# A minibinder for the strand face of a cyanobacterial transposase

An isoleucine sits at the end of a strand, just before the chain turns through an acidic loop and enters the next strand. It marks the site considered here, on a transposase family protein from Cyanophyceae, of which this sequence may be a single domain. The binder is a helical protein of 94 residues. All structures and changes in binding are predictions, not measurements.

Target: MMESHLTELLELPDVSVIGYSKIEDSICLHLELKNVGINCPHCQYYITEINQNRPVLIRDLSVFGKVVYLRVPRRQFYCSKCQHYSTERWEWIDWQRRHTQRYEENIFERIKGSSIEKVAIEEGLSFDETEGIFNHVSRRHLKKNWQPVSRISIDEIAMRKGHKSFKTVVSDLSGRKLIDVIDGHTHSYNR

Starting binder: NSPDDAADDAAEAEAERREKGEEGRNSPRAVRRMVLRVFRATMLAEDPEYAREFLEELKRLREKYRRAGDTLASRKNALAELRALLARVRRARQ

A model of the two together, with the target as the first chain:
Amino acid sequence: MMESHLTELLELPDVSVIGYSKIEDSICLHLELKNVGINCPHCQYYITEINQNRPVLIRDLSVFGKVVYLRVPRRQFYCSKCQHYSTERWEWIDWQRRHTQRYEENIFERIKGSSIEKVAIEEGLSFDETEGIFNHVSRRHLKKNWQPVSRISIDEIAMRKGHKSFKTVVSDLSGRKLIDVIDGHTHSYNR
Amino acid sequence: NSPDDAADDAAEAEAERREKGEEGRNSPRAVRRMVLRVFRATMLAEDPEYAREFLEELKRLREKYRRAGDTLASRKNALAELRALLARVRRARQ
Repeated sequence: MMESHLTELLELPDVSVIGYSKIEDSICLHLELKNVGINCPHCQYYITEINQNRPVLIRDLSVFGKVVYLRVPRRQFYCSKCQHYSTERWEWIDWQRRHTQRYEENIFERIKGSSIEKVAIEEGLSFDETEGIFNHVSRRHLKKNWQPVSRISIDEIAMRKGHKSFKTVVSDLSGRKLIDVIDGHTHSYNR
Repeated sequence: NSPDDAADDAAEAEAERREKGEEGRNSPRAVRRMVLRVFRATMLAEDPEYAREFLEELKRLREKYRRAGDTLASRKNALAELRALLARVRRARQ
């Protein structure tokens, strides 16, 4: 079946392609989610009751020179145990983003070799949206790079200068040096 | 009032600020952007049959525009029809 081959080529977890639509140089893949329920993020009870199911469009990597959108059902579940509503999250899209992680990573790498304005034109995105992608990915890379080494450095600073000094150092690095560090700089670490 | 619609509206506002004058606001790029705005809005329809019908109408408008030639007048007409279609698509989702 055409859809089962598209599902394999897409290489995203826990989804199936159930159809597609096209116009010009754009493709929309219609997705179905394989999971029936989620674990409630508040109490961890497994829940299947859907309160809302509204589609969202997620930009993904282009294929054959065509822009690709994913039409994804975004479900809000109701937990009868703790009486909370929770919108499901996906490991391949960061929270509140309109692009897959892999799309955003690709845009980030292309901007590093070019410019925000040029990549925005190439991708048919606004400058603001393209800049937003760059900044978002930059922040994610900083958090990832800090996890193993930053714990050691933060503990040393906190023990010598107290709790407030620890928070100030992390905020200054993130607020002032975020983009410079992503561009491969030593200035962030000299502090 | 979808976050996707809001993002499309914001992107269009940014593009309009860059495209000055009647020629800029009715450029071939403006027509292409509007075609894609209608396409994305159509893909957000919850009823697949309405989505198919609107997509077919969008394709007919694209072909009509191609046959009419690439003049300022034809682009103005295309944009007017595309804006009307976008409004119909968004209303049908409510």

The isoleucine is the target's I23, and the loop holds E24 and D25. The binder's second helix lies across the neighbouring strands, its third passes I23 and E24, and its first reaches the target's R98 and S126. Each variant is made from the best design so far and compared with it.

## The strand face and the S126 loop

The first variant combines R40Q, E46M and L55F, and its predicted binding is worse than that of the starting design. The binder's R40 lies against the target's L57 and Y69 and hydrogen-bonds to the tyrosine. Glutamine keeps the bond but no longer packs against Y69. On the binder, M46 settles against the target's R54 and F55 against S21 and I23, while F39 loses the target's K22. The shorter side chain at 40 may be responsible, but the replacements cannot be separated.

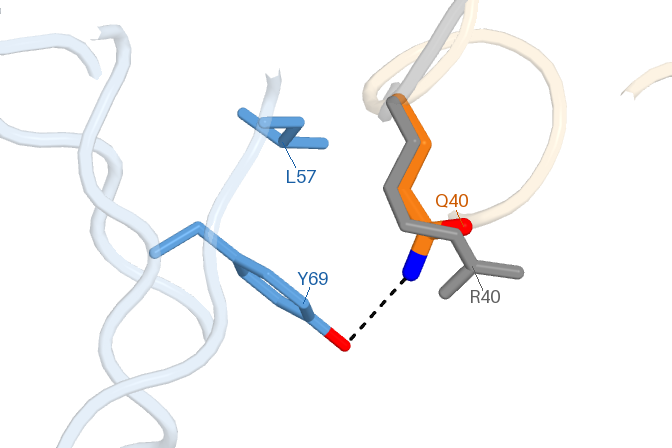
R40Q beside the target's L57 and Y69, with the old side chain gray, the new one orange and target residues blue. In every panel, a dashed line is a polar contact in that particular model; only those that persist from model to model count as bonds in the text.

E14R is predicted to make no difference to binding. In the binder's first helix, E14 hydrogen-bonds to the target's S126 and the backbone of F127, but sits near the like charge of D128. Arginine only grazes S126. Perhaps the lost bonds and the relieved repulsion cancel, or this edge contributes little.

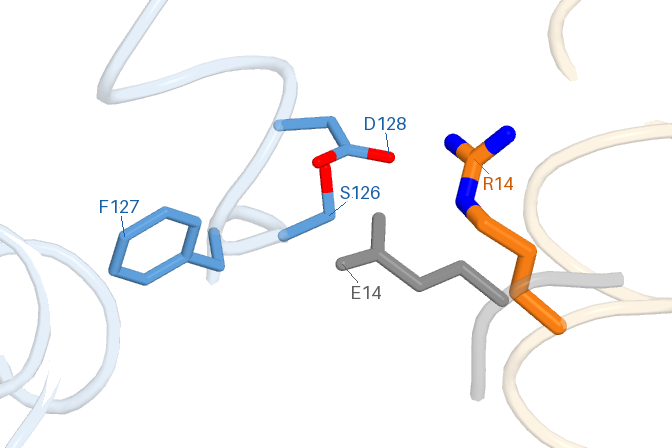
E14R near the target's S126, F127 and D128.

The variant with D4K, D8Y and F39Q is expected to bind far more weakly than the starting design. Beforehand, the binder's D4 forms a salt bridge with the target's R98, D8 has no lasting contact, and F39 rests on the target's S21, K22, I23, S26 and C28. Afterwards the binder cannot be placed reliably, so there are no new contacts to read. Exchanging a well-packed ring for a polar amide is a plausible cause, though the charge reversal at 4 or the tyrosine at 8 could contribute.

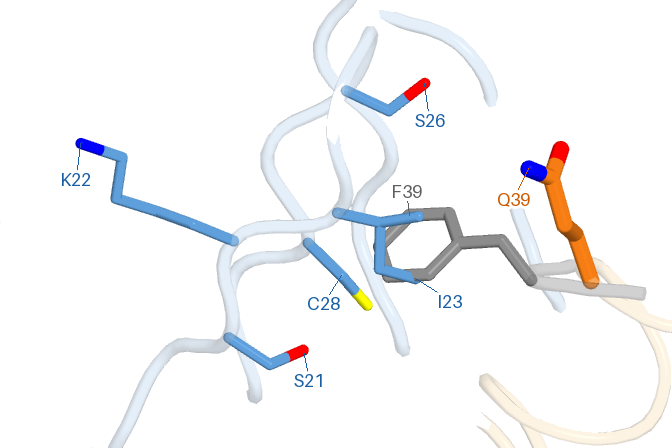
F39Q with the target's S21, K22, I23, S26 and C28.

## Around S26 and R98

Think of L36R as a predicted upgrade to binding. The binder's leucine, in the second helix, only brushes the target's I23 and S26, whereas arginine forms a salt bridge with D25. A long, positive side chain suits the edge of an acidic loop. The binder's F39 also extends its packing to the target's I27 and Y69, and its D8 pairs with R98, so the benefit may include better seating overall. L36R is carried forward.

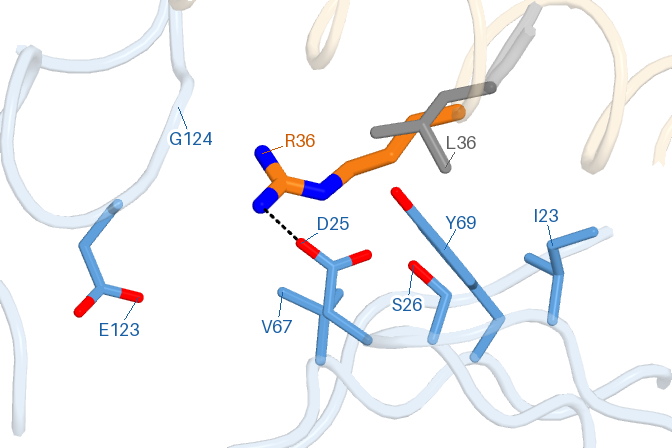
L36R among the target's I23, D25, S26 and Y69.

From what the model says, D8A likely has no effect on binding. Alanine gives up the salt bridge to the target's R98, and the binder's A7 leaves that residue too. In the second helix, R40 loses its hydrogen bond to the target's Y69, while R36 gains contacts with S26 and Y69. The pairing with R98 seems dispensable, but without a gain the binder keeps D8.

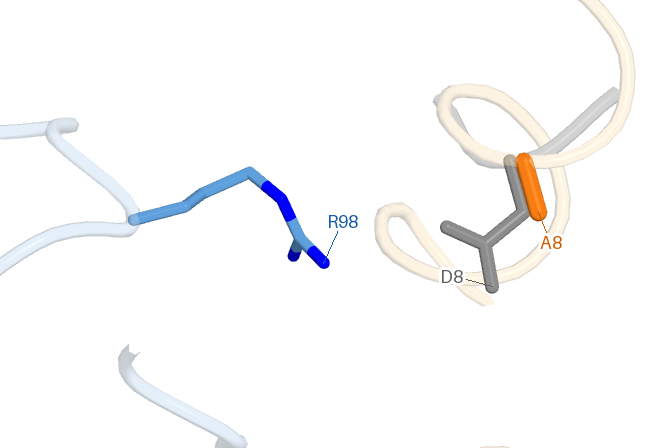
D8A opposite the target's R98.

## The L57 patch and I121

With R40F, L44I and A45D together, predicted binding is far worse than that of the best design so far. The binder's F40 still covers the target's L57 and Y69 but cannot hydrogen-bond to the tyrosine. Its I44 keeps the target's P55 and L57 but loses V56, and its D45 makes a backbone hydrogen bond to R71. The whole pose shifts, and the first helix loses its contacts with the target's R98 and a hydrogen bond to S126. A rigid ring at 40 or earlier branching at 44 may fit poorly, though neither is tested alone.

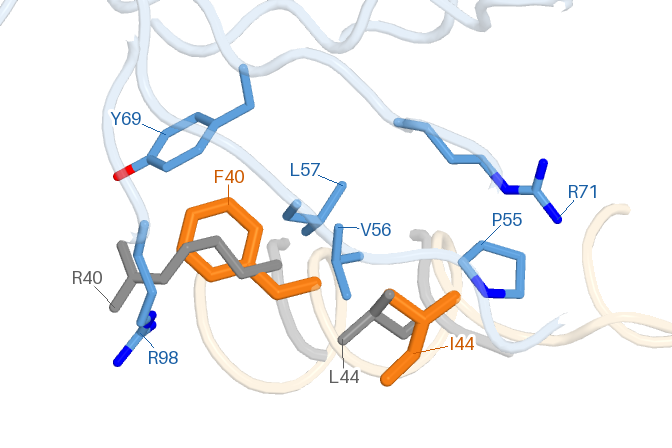
L44I and R40F with the target's P55, V56, L57 and Y69.

R29A probably leaves binding unchanged, as modelled. The binder's R29, in the second helix, leans on the target's I121, and alanine makes no lasting contact. Meanwhile the binder's R36 gains a hydrogen bond to the target's S26, and its R18 comes near the like charge of R160. The I121 contact appears to be worth little, and the replacement is not kept.

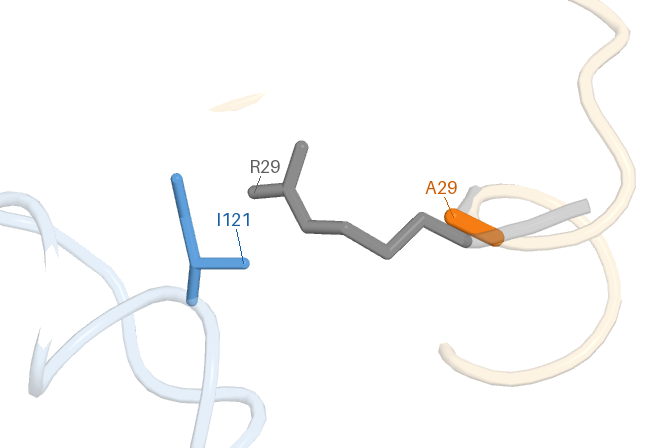
R29A beside the target's I121.

## From S21 to C28

The variant with R29V, R36K and R62H is expected to bind on par with the best design so far. Valine at 29 also lets go of the target's I121. Lysine at 36 preserves the salt bridge to D25, and histidine at 62, in the third helix, swaps a salt bridge with the target's E24 for a hydrogen bond and packing. Both acidic residues still have partners, which may explain why so little changes. None of these is carried forward.

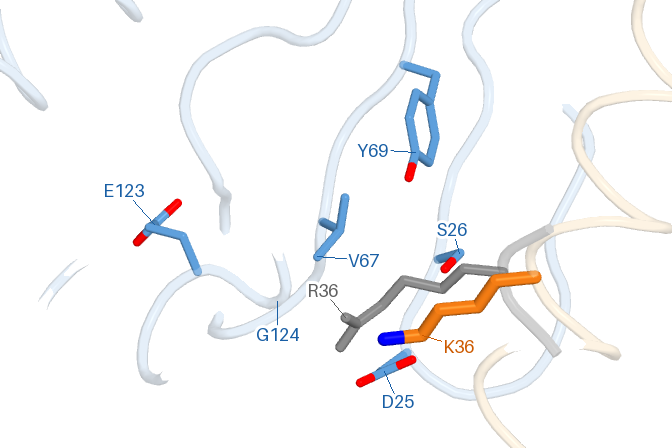
R36K near the target's D25, S26 and Y69.

Think of R36Y as a downgrade to predicted binding. Tyrosine rests against the target's S26 but has no charge to offer D25. The binder's F39 also loses the target's I27 and Y69, the contacts that arrived with arginine, and its R18 leaves F127. Size alone does not seem to be enough at 36, and arginine stays.

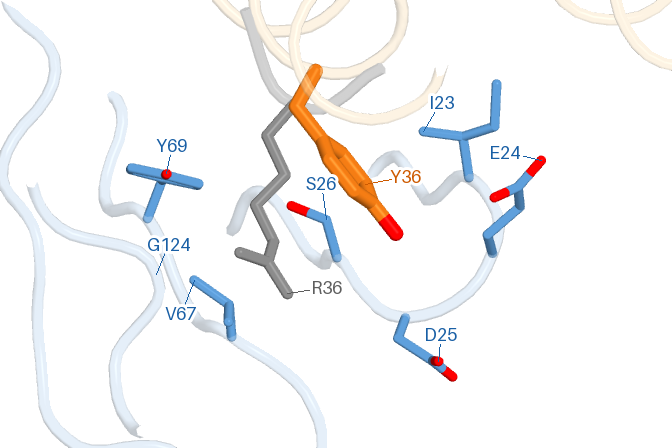
R36Y with the target's D25, S26 and Y69.

From what the model says, combining A11S, F39V and K59M likely diminishes binding a great deal. The binder's S11 gains hydrogen bonds to the target's S126 and E129, while its M59 loses the lysine's contact with I23. Valine at 39 reaches only the target's I23 and E24, abandoning the broad surface that phenylalanine covers from S21 to C28 and across to Y69. The binder's M43 picks up I23 and Y69, apparently without compensating. Both variants that remove F39 fare very poorly, which points to the ring, although each includes other replacements.

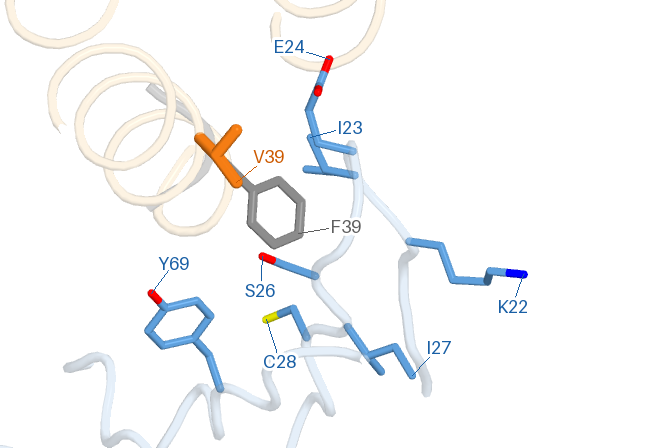
F39V among the target's K22, I23, E24, I27, C28 and Y69.

## The acidic loop

With E16R, L58S and R62V, binding is predicted to be better than that of the best design so far. Binder position 16 has no lasting target contact before or after. Serine at 58 only grazes the target's I23, where leucine packs, and valine at 62 rests against E24 in place of a salt bridge. The binder's V35 now meets I23. Smaller side chains on the third helix might let the second settle closer, but the contacts do not really explain the gain. All three replacements are carried forward, with none individually credited.

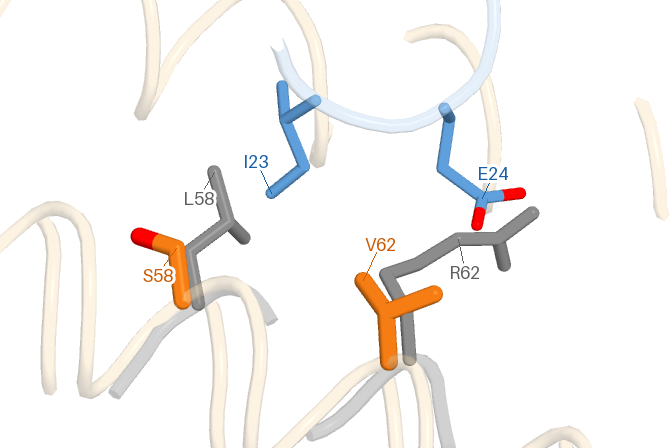
R62V and L58S beside the target's I23 and E24.

R66K makes no difference to predicted binding. The binder's R66, a turn beyond V62, forms a salt bridge with the target's E24, and lysine does the same. The binder's R36 adds contacts with the target's S26 and Y69, while its E63 comes near the like charge of E24. Either positive side chain appears to serve, and R66 remains.

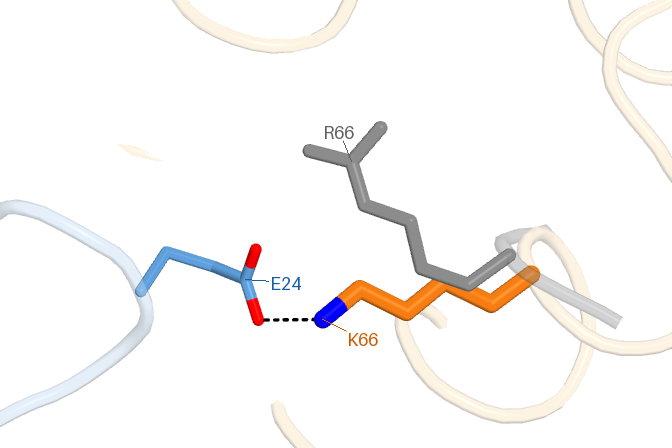
R66K opposite the target's E24.

The R36K variant, this time with no accompanying replacement, is predicted to bind more weakly than the best design so far. Lysine loses the salt bridge to the target's D25 and only brushes S26, V67, Y69, E123 and G124. In the earlier combination it keeps that bridge, with no predicted penalty. What seems to count is actually engaging D25, which arginine, with its longer reach and broader charged tip, may do more dependably.

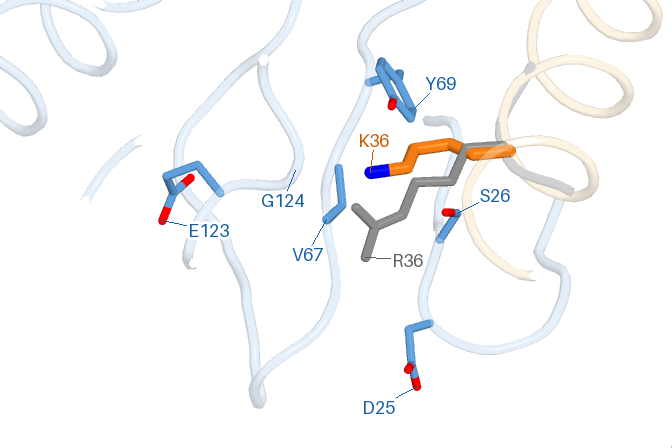
R36K among the target's D25, S26, V67, Y69, E123 and G124.

## The edges at F127 and R71

Think of R18M as neutral for predicted binding. In the binder's first helix, R18 lies against the target's F127. Methionine makes no lasting contact, and the binder's E14 also loses its hydrogen bond to S126. This edge again appears forgiving, and the replacement is not kept.

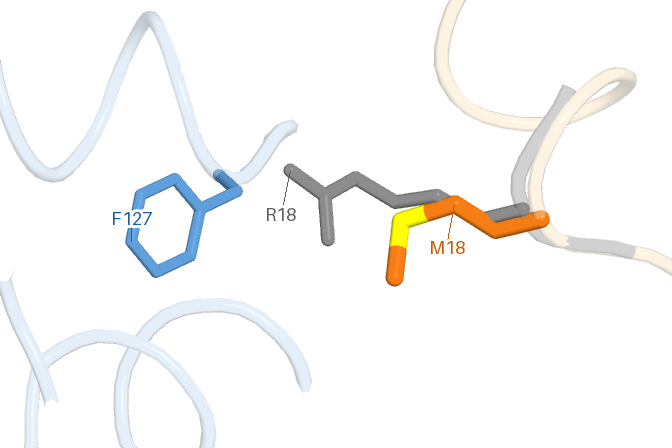
R18M near the target's F127.

From what the model says, E14D likely has no effect on binding. The shorter acid still touches the target's S126 and bonds to the backbone of F127, but gives up the S126 hydrogen bond and no longer approaches D128. The binder's A11 gains the target's L125 and S126, its R18 moves from F127 to I121, and its D8 leaves R98. The first helix seems to have several comparable arrangements, and E14 stays.

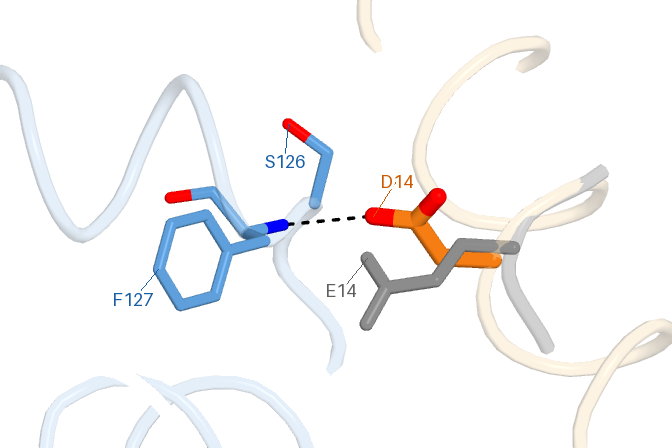
E14D with the target's S126 and F127, the old binder laid onto the new pose.

Predicted binding after A45D is on par with that of the best design so far. In the loop after the binder's second helix, alanine only just reaches the target's R71. Aspartate hydrogen-bonds to it through the backbone, without forming a salt bridge, and the contact with the target's P55 passes from the binder's L44 to E46. A45D is not kept, but its neutrality suggests that the earlier large loss owes more to R40F, L44I or the combination.

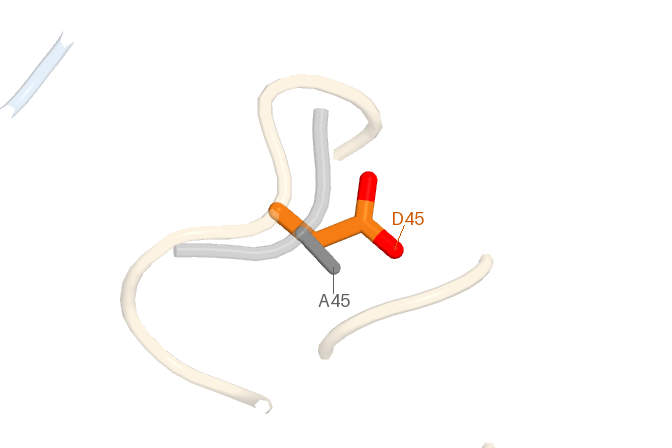
A45D, with no target residue close enough to be drawn.

## The whole interface

The best design overall carries E16R, L36R, L58S and R62V. It is predicted to bind far better than the starting design, and its modelled interface is a confident one.

Final binder: NSPDDAADDAAEAEARRREKGEEGRNSPRAVRRMVRRVFRATMLAEDPEYAREFLEESKRLVEKYRRAGDTLASRKNALAELRALLARVRRARQ

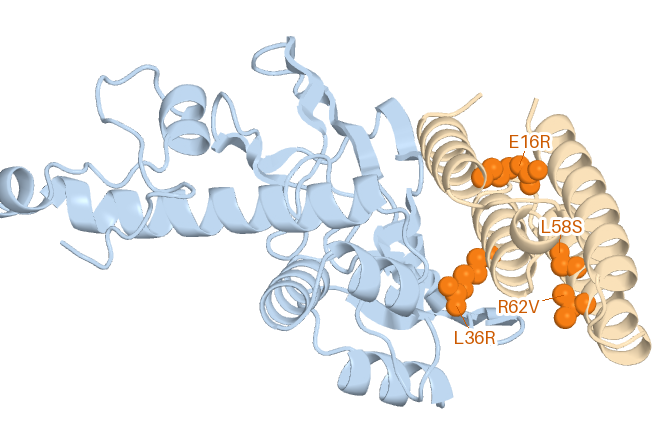
The final complex, with the target pale blue, the binder pale orange and side chains that differ from the start shown as orange spheres.

The predictions favor a second helix fitted closely to the target's strands. On the binder, that means a large aromatic at 39 beside the target's I23, arginine at 40 packing and hydrogen-bonding against Y69, and leucine at 44 on P55, V56 and L57. The evidence for these comes from combined replacements. The binder's M43 spans the target's S21, C28 and L57 but is never varied.

At the acidic loop, the predictions favor arginine at binder position 36, paired with the target's D25, and accept arginine or lysine at 66 opposite E24. Serine at 58 and valine at 62 are favored as a set with R16. Binder positions 8, 14, 18, 29 and 45 tolerate the single replacements tried. The changes to avoid, on these predictions, are a smaller or polar residue at 39, reshaping 40 and 44 together, and any side chain at 36 that fails to engage D25.